# Nanobody interface with an ArsR family regulator

The starting design is a 125-residue nanobody that sits against strand residues of an ArsR family transcriptional regulator from Ignisphaera.

Target sequence: MTILQKYALSIPEHIRKKIDVLGRPCIWSIVAHLNSLDDKTINITSLITKLNSNYNHTIKCVELMKSLDMVQEVRVGRVRLIKLNVDNEFVKAIIDILGL

Starting nanobody: QVQLVESGGGSVQAGGSLRLSCVASGDTSSINAVGWFRQAPGKEREGVAALAKRFGFKYYADSVKGRFTVSLDNAKNTVYLQMNSLKPEDTALYYCAADAKKDSGTVYVDDFDYWGQGTQVTVSA

Structure prediction before any mutation:
């Protein structure tokens, strides 16, 4: 049994989910960058470059954010666009904490 | 479960304008995005413009950028396509379409579930 598994048994699941989200630096970086854009939208290739990251790491983070309604992906043929949901509770909290 | 009805098509001279309307009815709360497509005789259907409802994302084909504008009136469940500076190559049957897939995390602007019957736009030289 891992330390995280032992720790998780004392914290309700919905709280553990929030801790996991807020503990991911990639989520904070994506929110901050998208928020700085006029239309809150970027293609996935440009996002990877801007974050100075690799494809697999960025995609895993984006997929988690999609599952939490923090971003939406729009596919136009081969182009993948990522748009920030400024009304999302995590997005609003991150923007507020960062002073953006 | 969603019904789409287009209107506003017609004939116009090159340089003219038309405004297409698409009224949605039925289970309209399930709609993630709406789009406009067109098909000229002998050609494949192509996407013209799309709008994702929740996030306000708008997409335009390169051939219509700066000339066409897509918009939404939520109160009337109606999406519009304002077509300005029309050219003969814009002549086509224009369709309204809607995406109502359950996976709202990804919106496909070229893969829609519901389609209207189409409205003809004819632009003469």
């Amino acid at each position: 049994m891992t330390i995280l598994q032992k720790y998780a048994l004392s914290i309700p699941e919905h709280i553990r989910k929030k801790i996991d989200v807020l503990g991911r630096p990639c989520i904070w970086s994506i929110v901050a960058h998208l928020n700085s854009l006029d239309d809150k939208t970027i293609n996935i290739t440009s996002l990877i470059t801007k974050l100075n990251s690799n494809y697999n790491h960025t995609i895993k983070c984006v997929e988690l954010m999609k599952s939490l309604d923090m971003v939406q992906e729009v596919r136009v043929g081969r182009v993948r666009l990522i748009k920030l949901n400024v009304d999302n509770e995590f997005v609003k909290a991150i923007i507020d904490i960062l002073g953006l | 479960q969603v019904q789409l009805v287009e209107s506003g098509g017609g004939s116009v001279q090159a340089g003219g304008s038309l405004r297409l309307s698409c009224v949605a009815s039925g289970d309209t709360s399930s709609i993630n995005a709406v789009g406009w497509f067109r098909q000229a005789p002998g050609k494949e259907r192509e996407g013209v413009a799309a709008l994702a409802k929740r996030f306000g994302f708008k997409y335009y084909a390169d051939s219509v950028k700066g000339r066409f504008t897509v918009s939404l009136d939520n109160a009337k469940n109606t999406v519009y396509l304002q077509m300005n500076s029309l050219k003969p190559e814009d002549t086509a049957l224009y369709y309204c379409a809607a995406d109502a897939k359950k996976d709202s995390g990804t919106v496909y602007v070229d893969d829609f579930d519901y389609w209207g019957q189409g409205t003809q736009v004819t632009v003469s030289a």

All structures and outcomes here are computed by a prediction model, with no assay behind them. Numbering is sequential along each chain, not by an antibody scheme, and all mutations are in the binder.

In CDR3, Gly105, Val107 and Val109 pair backbone to backbone with target Glu73 and Arg75. In CDR2, Arg54 forms a salt bridge with target Asp69, and Phe55 lies against target Val71, Gln72, Lys83 and Asn85. Binder Phe57 and Tyr59 cover a hydrophobic patch of target Val74, Val76 and Leu81. Each variant is built on, and compared with, the template, meaning the best design so far.

## CDR3 beside target Gln72

Ser104Arg replaces a serine whose backbone hydrogen-bonds to target Gln72. The change is predicted to help binding and enters the template. Arginine keeps the same bond and adds none, so the contacts do not explain the gain.

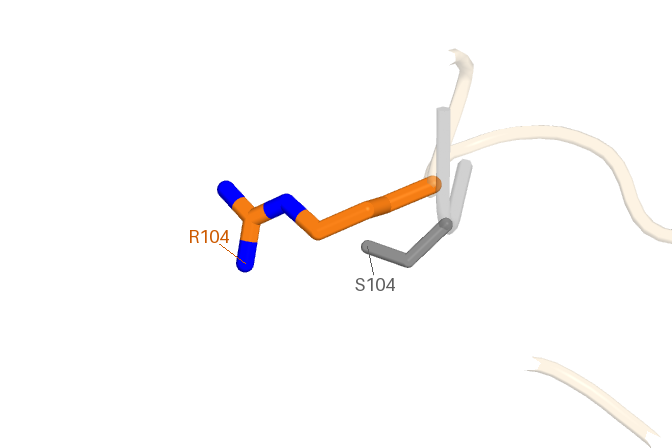
Ser104Arg, with the old side chain gray and the new one orange; target residues, blue in close-ups, are too distant to appear here. The close-ups each come from a single predicted structure, whose polar contacts are dashed; only those that persist from model to model count as bonds in the text.

## The CDR2 face

Phe55Trp enlarges a ring that, in this template, touches target Asp69, Val71, Gln72 and Asn85. According to the structural model, it decreases binding, so Phe55 stays. Tryptophan reaches target Lys83 and Leu84 but leaves Asp69, and its bulk may suit this partly polar site poorly.

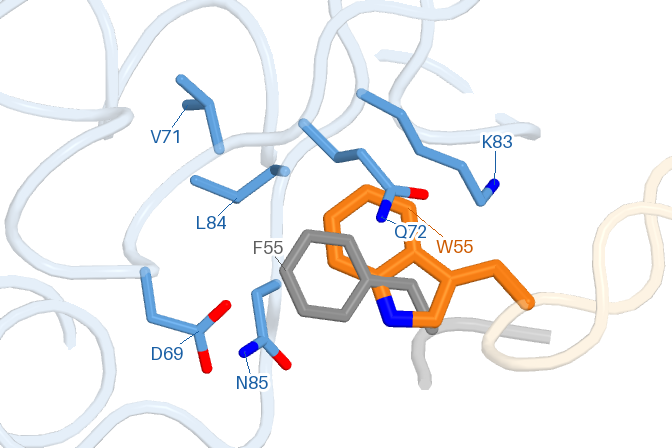
Phe55Trp among target Asp69, Val71, Gln72, Lys83, Leu84 and Asn85.

Phe57Leu alters a residue resting on target Val74, Leu81 and Lys83. The model's output is improved binding, and Leu57 is carried forward. Leucine keeps these partners, while binder Tyr59 gains contact with target Leu81 and binder Val107 loses target Gln72. A smaller hydrophobic side chain may let its neighbor settle onto the patch.

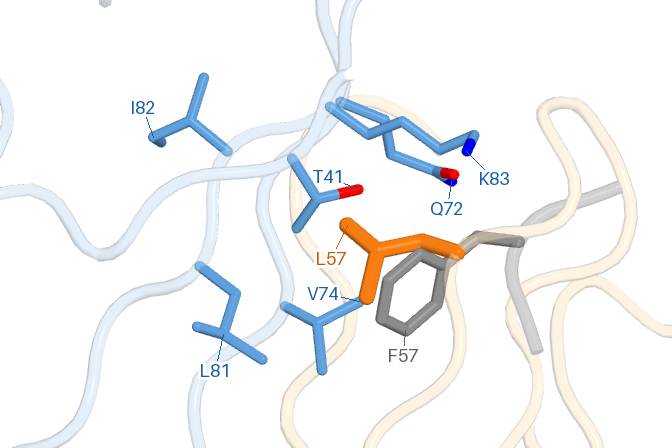
Phe57Leu with target residues including Val74, Leu81 and Lys83.

## CDR2 and CDR3 around the target strand

One variant combines Ala52Pro, Arg54Lys and Gly105Ser. On the target, Ala52 grazes Gln72 and Val74, Arg54 pairs with Asp69, and Gly105 bonds to the Glu73 backbone. The combination is predicted to hurt binding and is dropped. Pro52 meets target Gln72, Lys54 keeps the salt bridge and Ser105 adds target Lys66, but binder Leu57 and Tyr59 both lose target Leu81. That loss may matter, though no single mutation can be blamed.

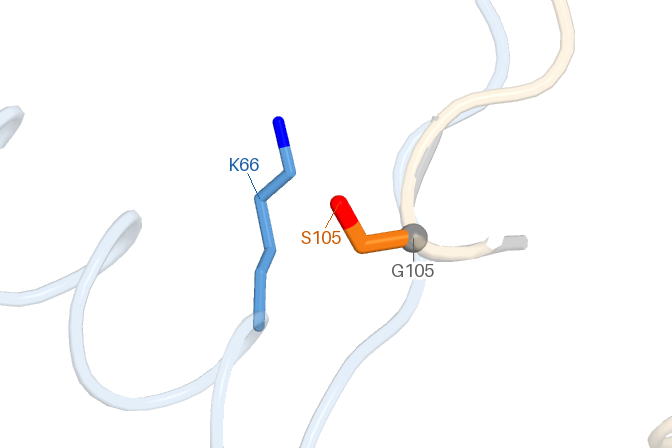
Gly105Ser beside target Lys66.

Gly105Thr alone adds a side chain where the backbone pairs with target Glu73. According to the model, binding is essentially unaffected, and the template keeps glycine. Threonine preserves the pairing and touches Lys66 on a target helix, a contact that apparently adds little.

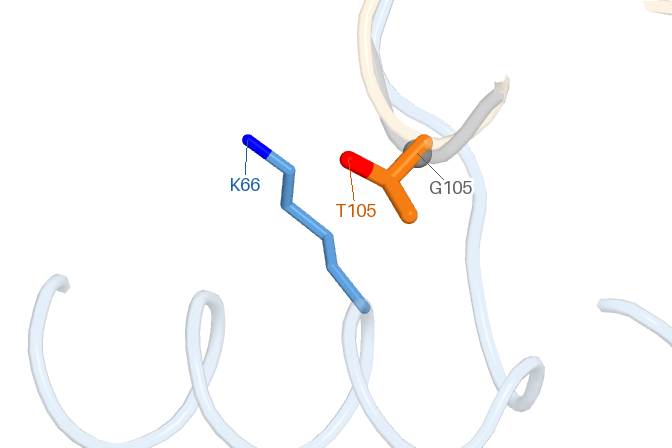
Gly105Thr beside target Lys66.

Ala52Phe, Tyr59Phe and Asp110Phe come together. Ala52 lies just within reach of target Gln72 and Val74, Tyr59 covers target Val76 and Leu81, and Asp110 hydrogen-bonds to the backbone of target Gly77. The model returns greatly impaired binding, and the variant is discarded. It cannot be placed reliably, so its contacts are unknown. Crowding at position 52 and loss of the Asp110 bond are both plausible causes.

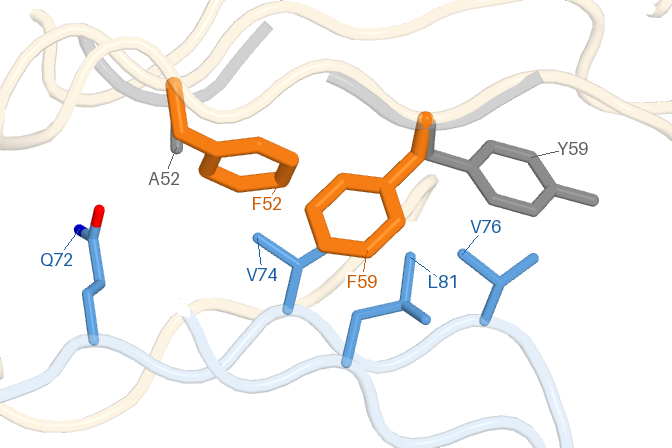
Tyr59Phe and Ala52Phe laid onto the earlier design's pose, with target Gln72, Val74, Val76 and Leu81.

## Side chains along the paired backbones and in CDR2

Phe55Tyr adds a hydroxyl to the ring lying against target Asp69, Val71, Gln72, Lys83 and Asn85. The change is about neutral for predicted binding and is not kept. Tyrosine retains those contacts and hydrogen-bonds to the side chain and backbone of Asp69. The new bonds may only repay the cost of removing water from the polar groups.

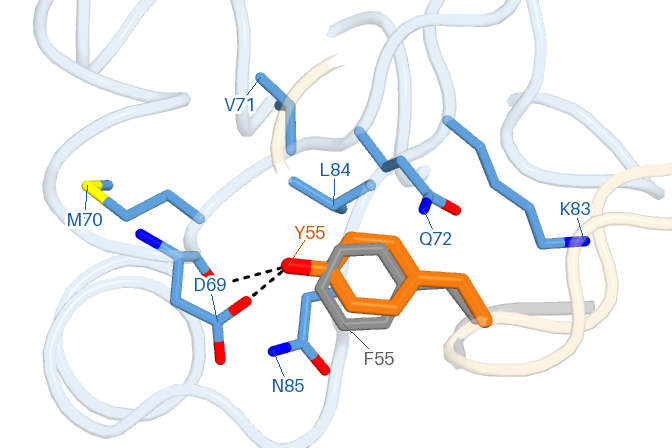
Phe55Tyr with target residues including Asp69, Val71, Gln72, Lys83 and Asn85.

Val107Ile lengthens a residue whose backbone pairs with target Glu73 and Arg75. According to the model, binding stays much the same, so valine remains. Isoleucine keeps the pairing and adds contact with target Val74, suggesting that extra hydrophobic bulk fits but offers little.

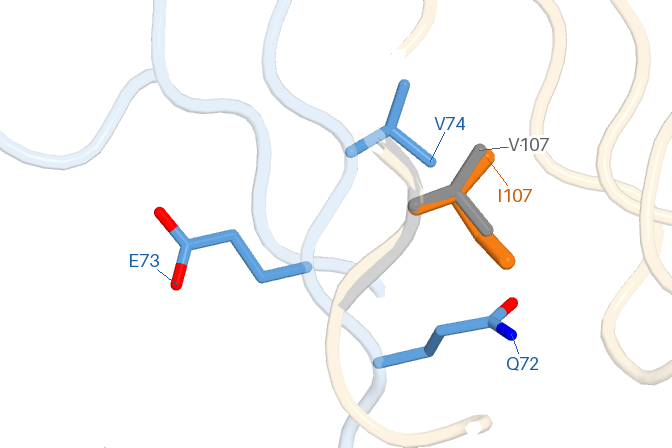
Val107Ile against target Gln72, Glu73 and Val74.

Tyr59Leu removes the ring covering target Val76 and Leu81. The computed result is impaired binding, and Tyr59 stays. Leucine only brushes the patch, and binder Leu57 loses target Leu81, although binder Val107 regains target Gln72. The shorter side chain probably leaves the patch poorly covered.

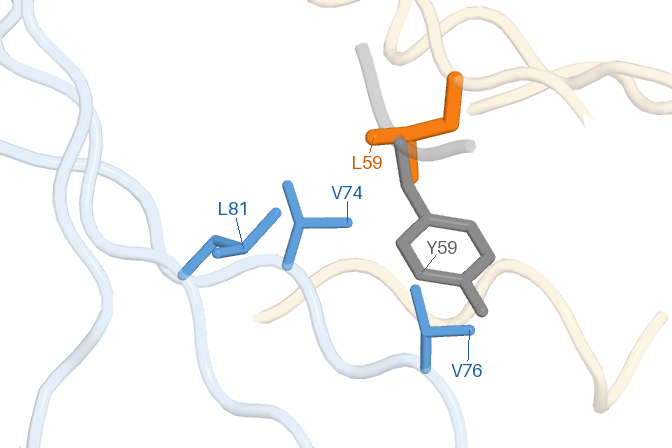
Tyr59Leu with target Val74, Val76 and Leu81.

Thr106Ser trims a residue that hydrogen-bonds to target Lys66 and leans on target Glu73 and Arg75. The change is predicted to be roughly neutral for binding and is not adopted. Serine keeps the Lys66 bond and trades the packing for a hydrogen bond to Glu73, perhaps an even exchange.

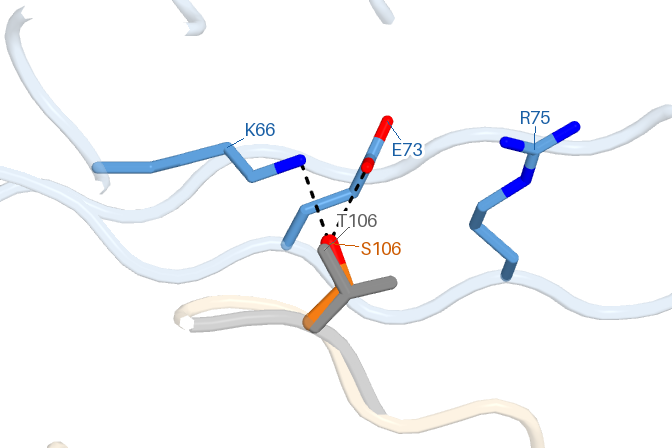
Thr106Ser with target Lys66, Glu73 and Arg75.

## CDR2 opposite target Asp69

Arg54Phe puts an uncharged ring in place of the arginine paired with target Asp69. According to the model, it decreases binding, and the template stands. Phenylalanine finds no stable contact, and binder Phe55 loses target Lys83. The missing salt bridge is the likely cost.

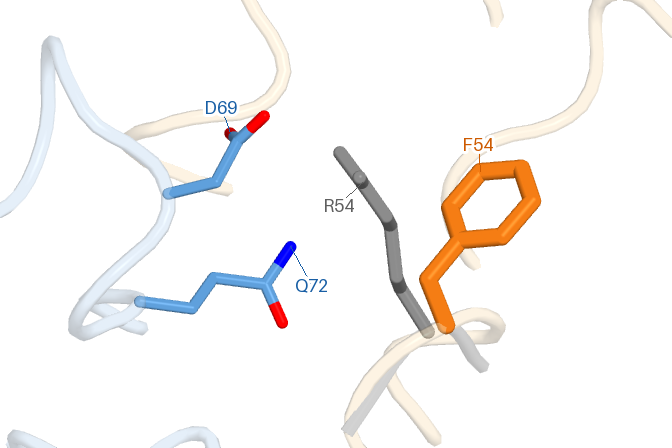
Arg54Phe near target Asp69 and Gln72.

Arg54Glu reverses the charge on the binder's side of that salt bridge. The model's output is severely impaired binding, and the mutation is rejected. No dependable bound arrangement emerges, plausibly because glutamate repels target Asp69.

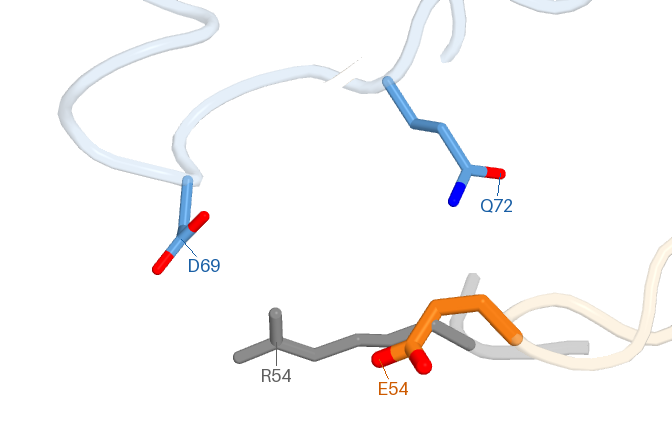
Arg54Glu with target Asp69 and Gln72.

Arg54Tyr offers target Asp69 a hydroxyl-bearing ring in place of its charged partner. The change hurts predicted binding, so Arg54 remains. Tyrosine makes no lasting contact, suggesting that a neutral hydrogen-bond donor cannot stand in for the positive charge.

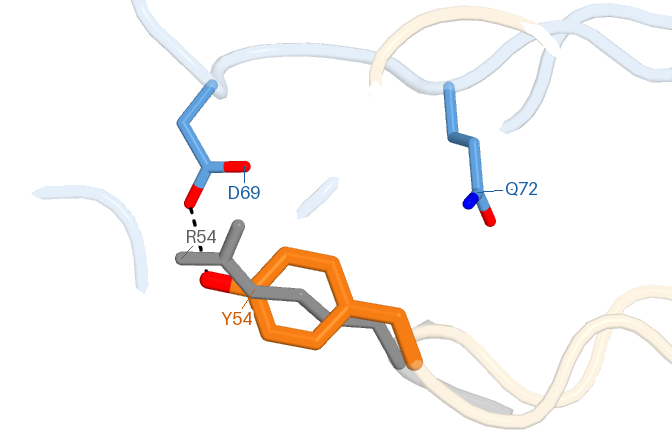
Arg54Tyr near target Asp69 and Gln72.

## CDR1 and the contacts around target Lys83 and Glu73

Ala33Gly, Gly56Asp and Gly105Thr form the next variant. Ala33, in CDR1, has no regular target contact, Gly56 skims target Lys83, and Gly105 pairs with target Glu73. According to the model, the combination increases binding, and all three enter the template.

Gly33 still has no steady partner, the Asp56 backbone bonds to target Lys83, and Thr105 adds contact with target Lys66. Binder Ala52 now rests on target Gln72, Leu57 reaches target Glu73, and Phe55 gains a backbone bond to target Gln72 while losing its packing against Lys83. The loops may have settled differently. Gly105Thr alone is about neutral, so the gain probably needs one or both of the other mutations.

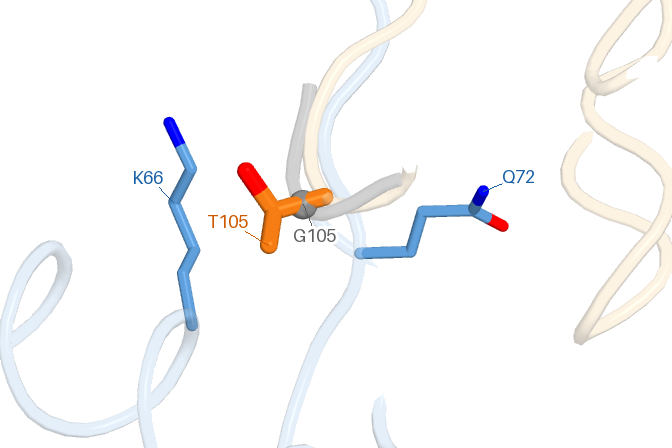
Gly105Thr with target Lys66 and Gln72.

Val107Glu introduces a charge where the backbone pairs with target Glu73 and Arg75. The model returns far weaker binding, and valine is retained. The pose is too uncertain to read contacts from. Valine and isoleucine both favor strands and suit the nearby target Val74, whereas glutamate may bury a charge and unsettle the pairing.

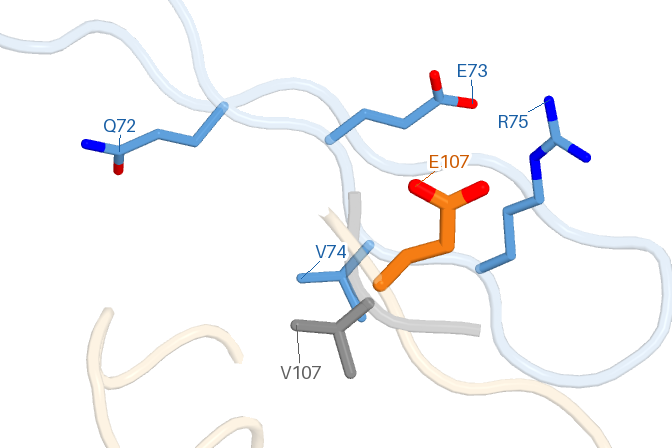
Val107Glu with target Gln72, Glu73, Val74 and Arg75.

Phe55Asn replaces a residue that touches target Asp69, Val71, Gln72 and Asn85 and bonds through its backbone to target Gln72 and Lys83. The change is predicted to help binding and is kept. Asparagine hydrogen-bonds to target Asn85 and the Lys83 backbone. Binder Arg54 gains contact with target Asn85 and a salt bridge to target Asp87, and the Thr105 backbone bonds to target Gln72, while Asp56 loses its bond to target Lys83. A compact amide probably fits these polar groups better than the rings do, and may make room for Arg54.

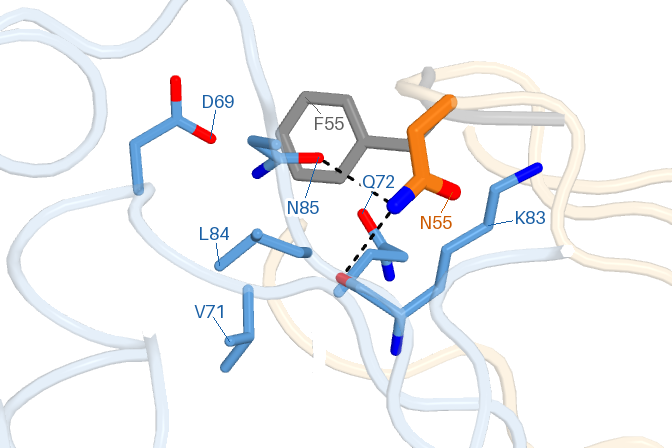
Phe55Asn among target Asp69, Val71, Gln72, Lys83, Leu84 and Asn85.

## The whole interface

The best design carries Ala33Gly, Phe55Asn, Gly56Asp, Phe57Leu, Ser104Arg and Gly105Thr. Its predicted binding is far better than the starting design's, and its interface is modelled with confidence.

Final sequence: QVQLVESGGGSVQAGGSLRLSCVASGDTSSINGVGWFRQAPGKEREGVAALAKRNDLKYYADSVKGRFTVSLDNAKNTVYLQMNSLKPEDTALYYCAADAKKDRTTVYVDDFDYWGQGTQVTVSA

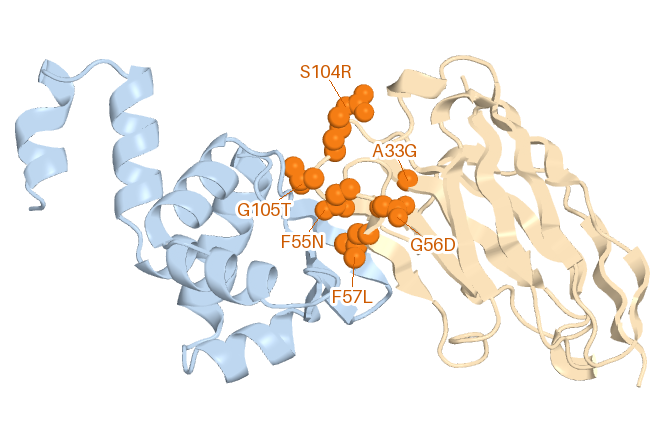
The final complex, with the target pale blue, the binder pale orange and side chains that differ from the start as orange spheres.

The predictions favor a CDR3 whose positions 105, 107 and 109 pair with the backbone of target Glu73 and Arg75. Position 107 suits valine or isoleucine, 105 accepts glycine or threonine, and 106 accepts threonine or serine. Arginine is preferred to serine at 104, for unclear reasons.

In CDR2, they favor arginine at 54 facing target Asp69 and Asp87, a small amide at 55, and leucine at 57 with tyrosine at 59 over the hydrophobic patch. They disfavor acidic residues at 54 or 107 most strongly among single mutations, and also aromatic rings at 54, tryptophan at 55, leucine at 59, and phenylalanines placed together at 52, 59 and 110.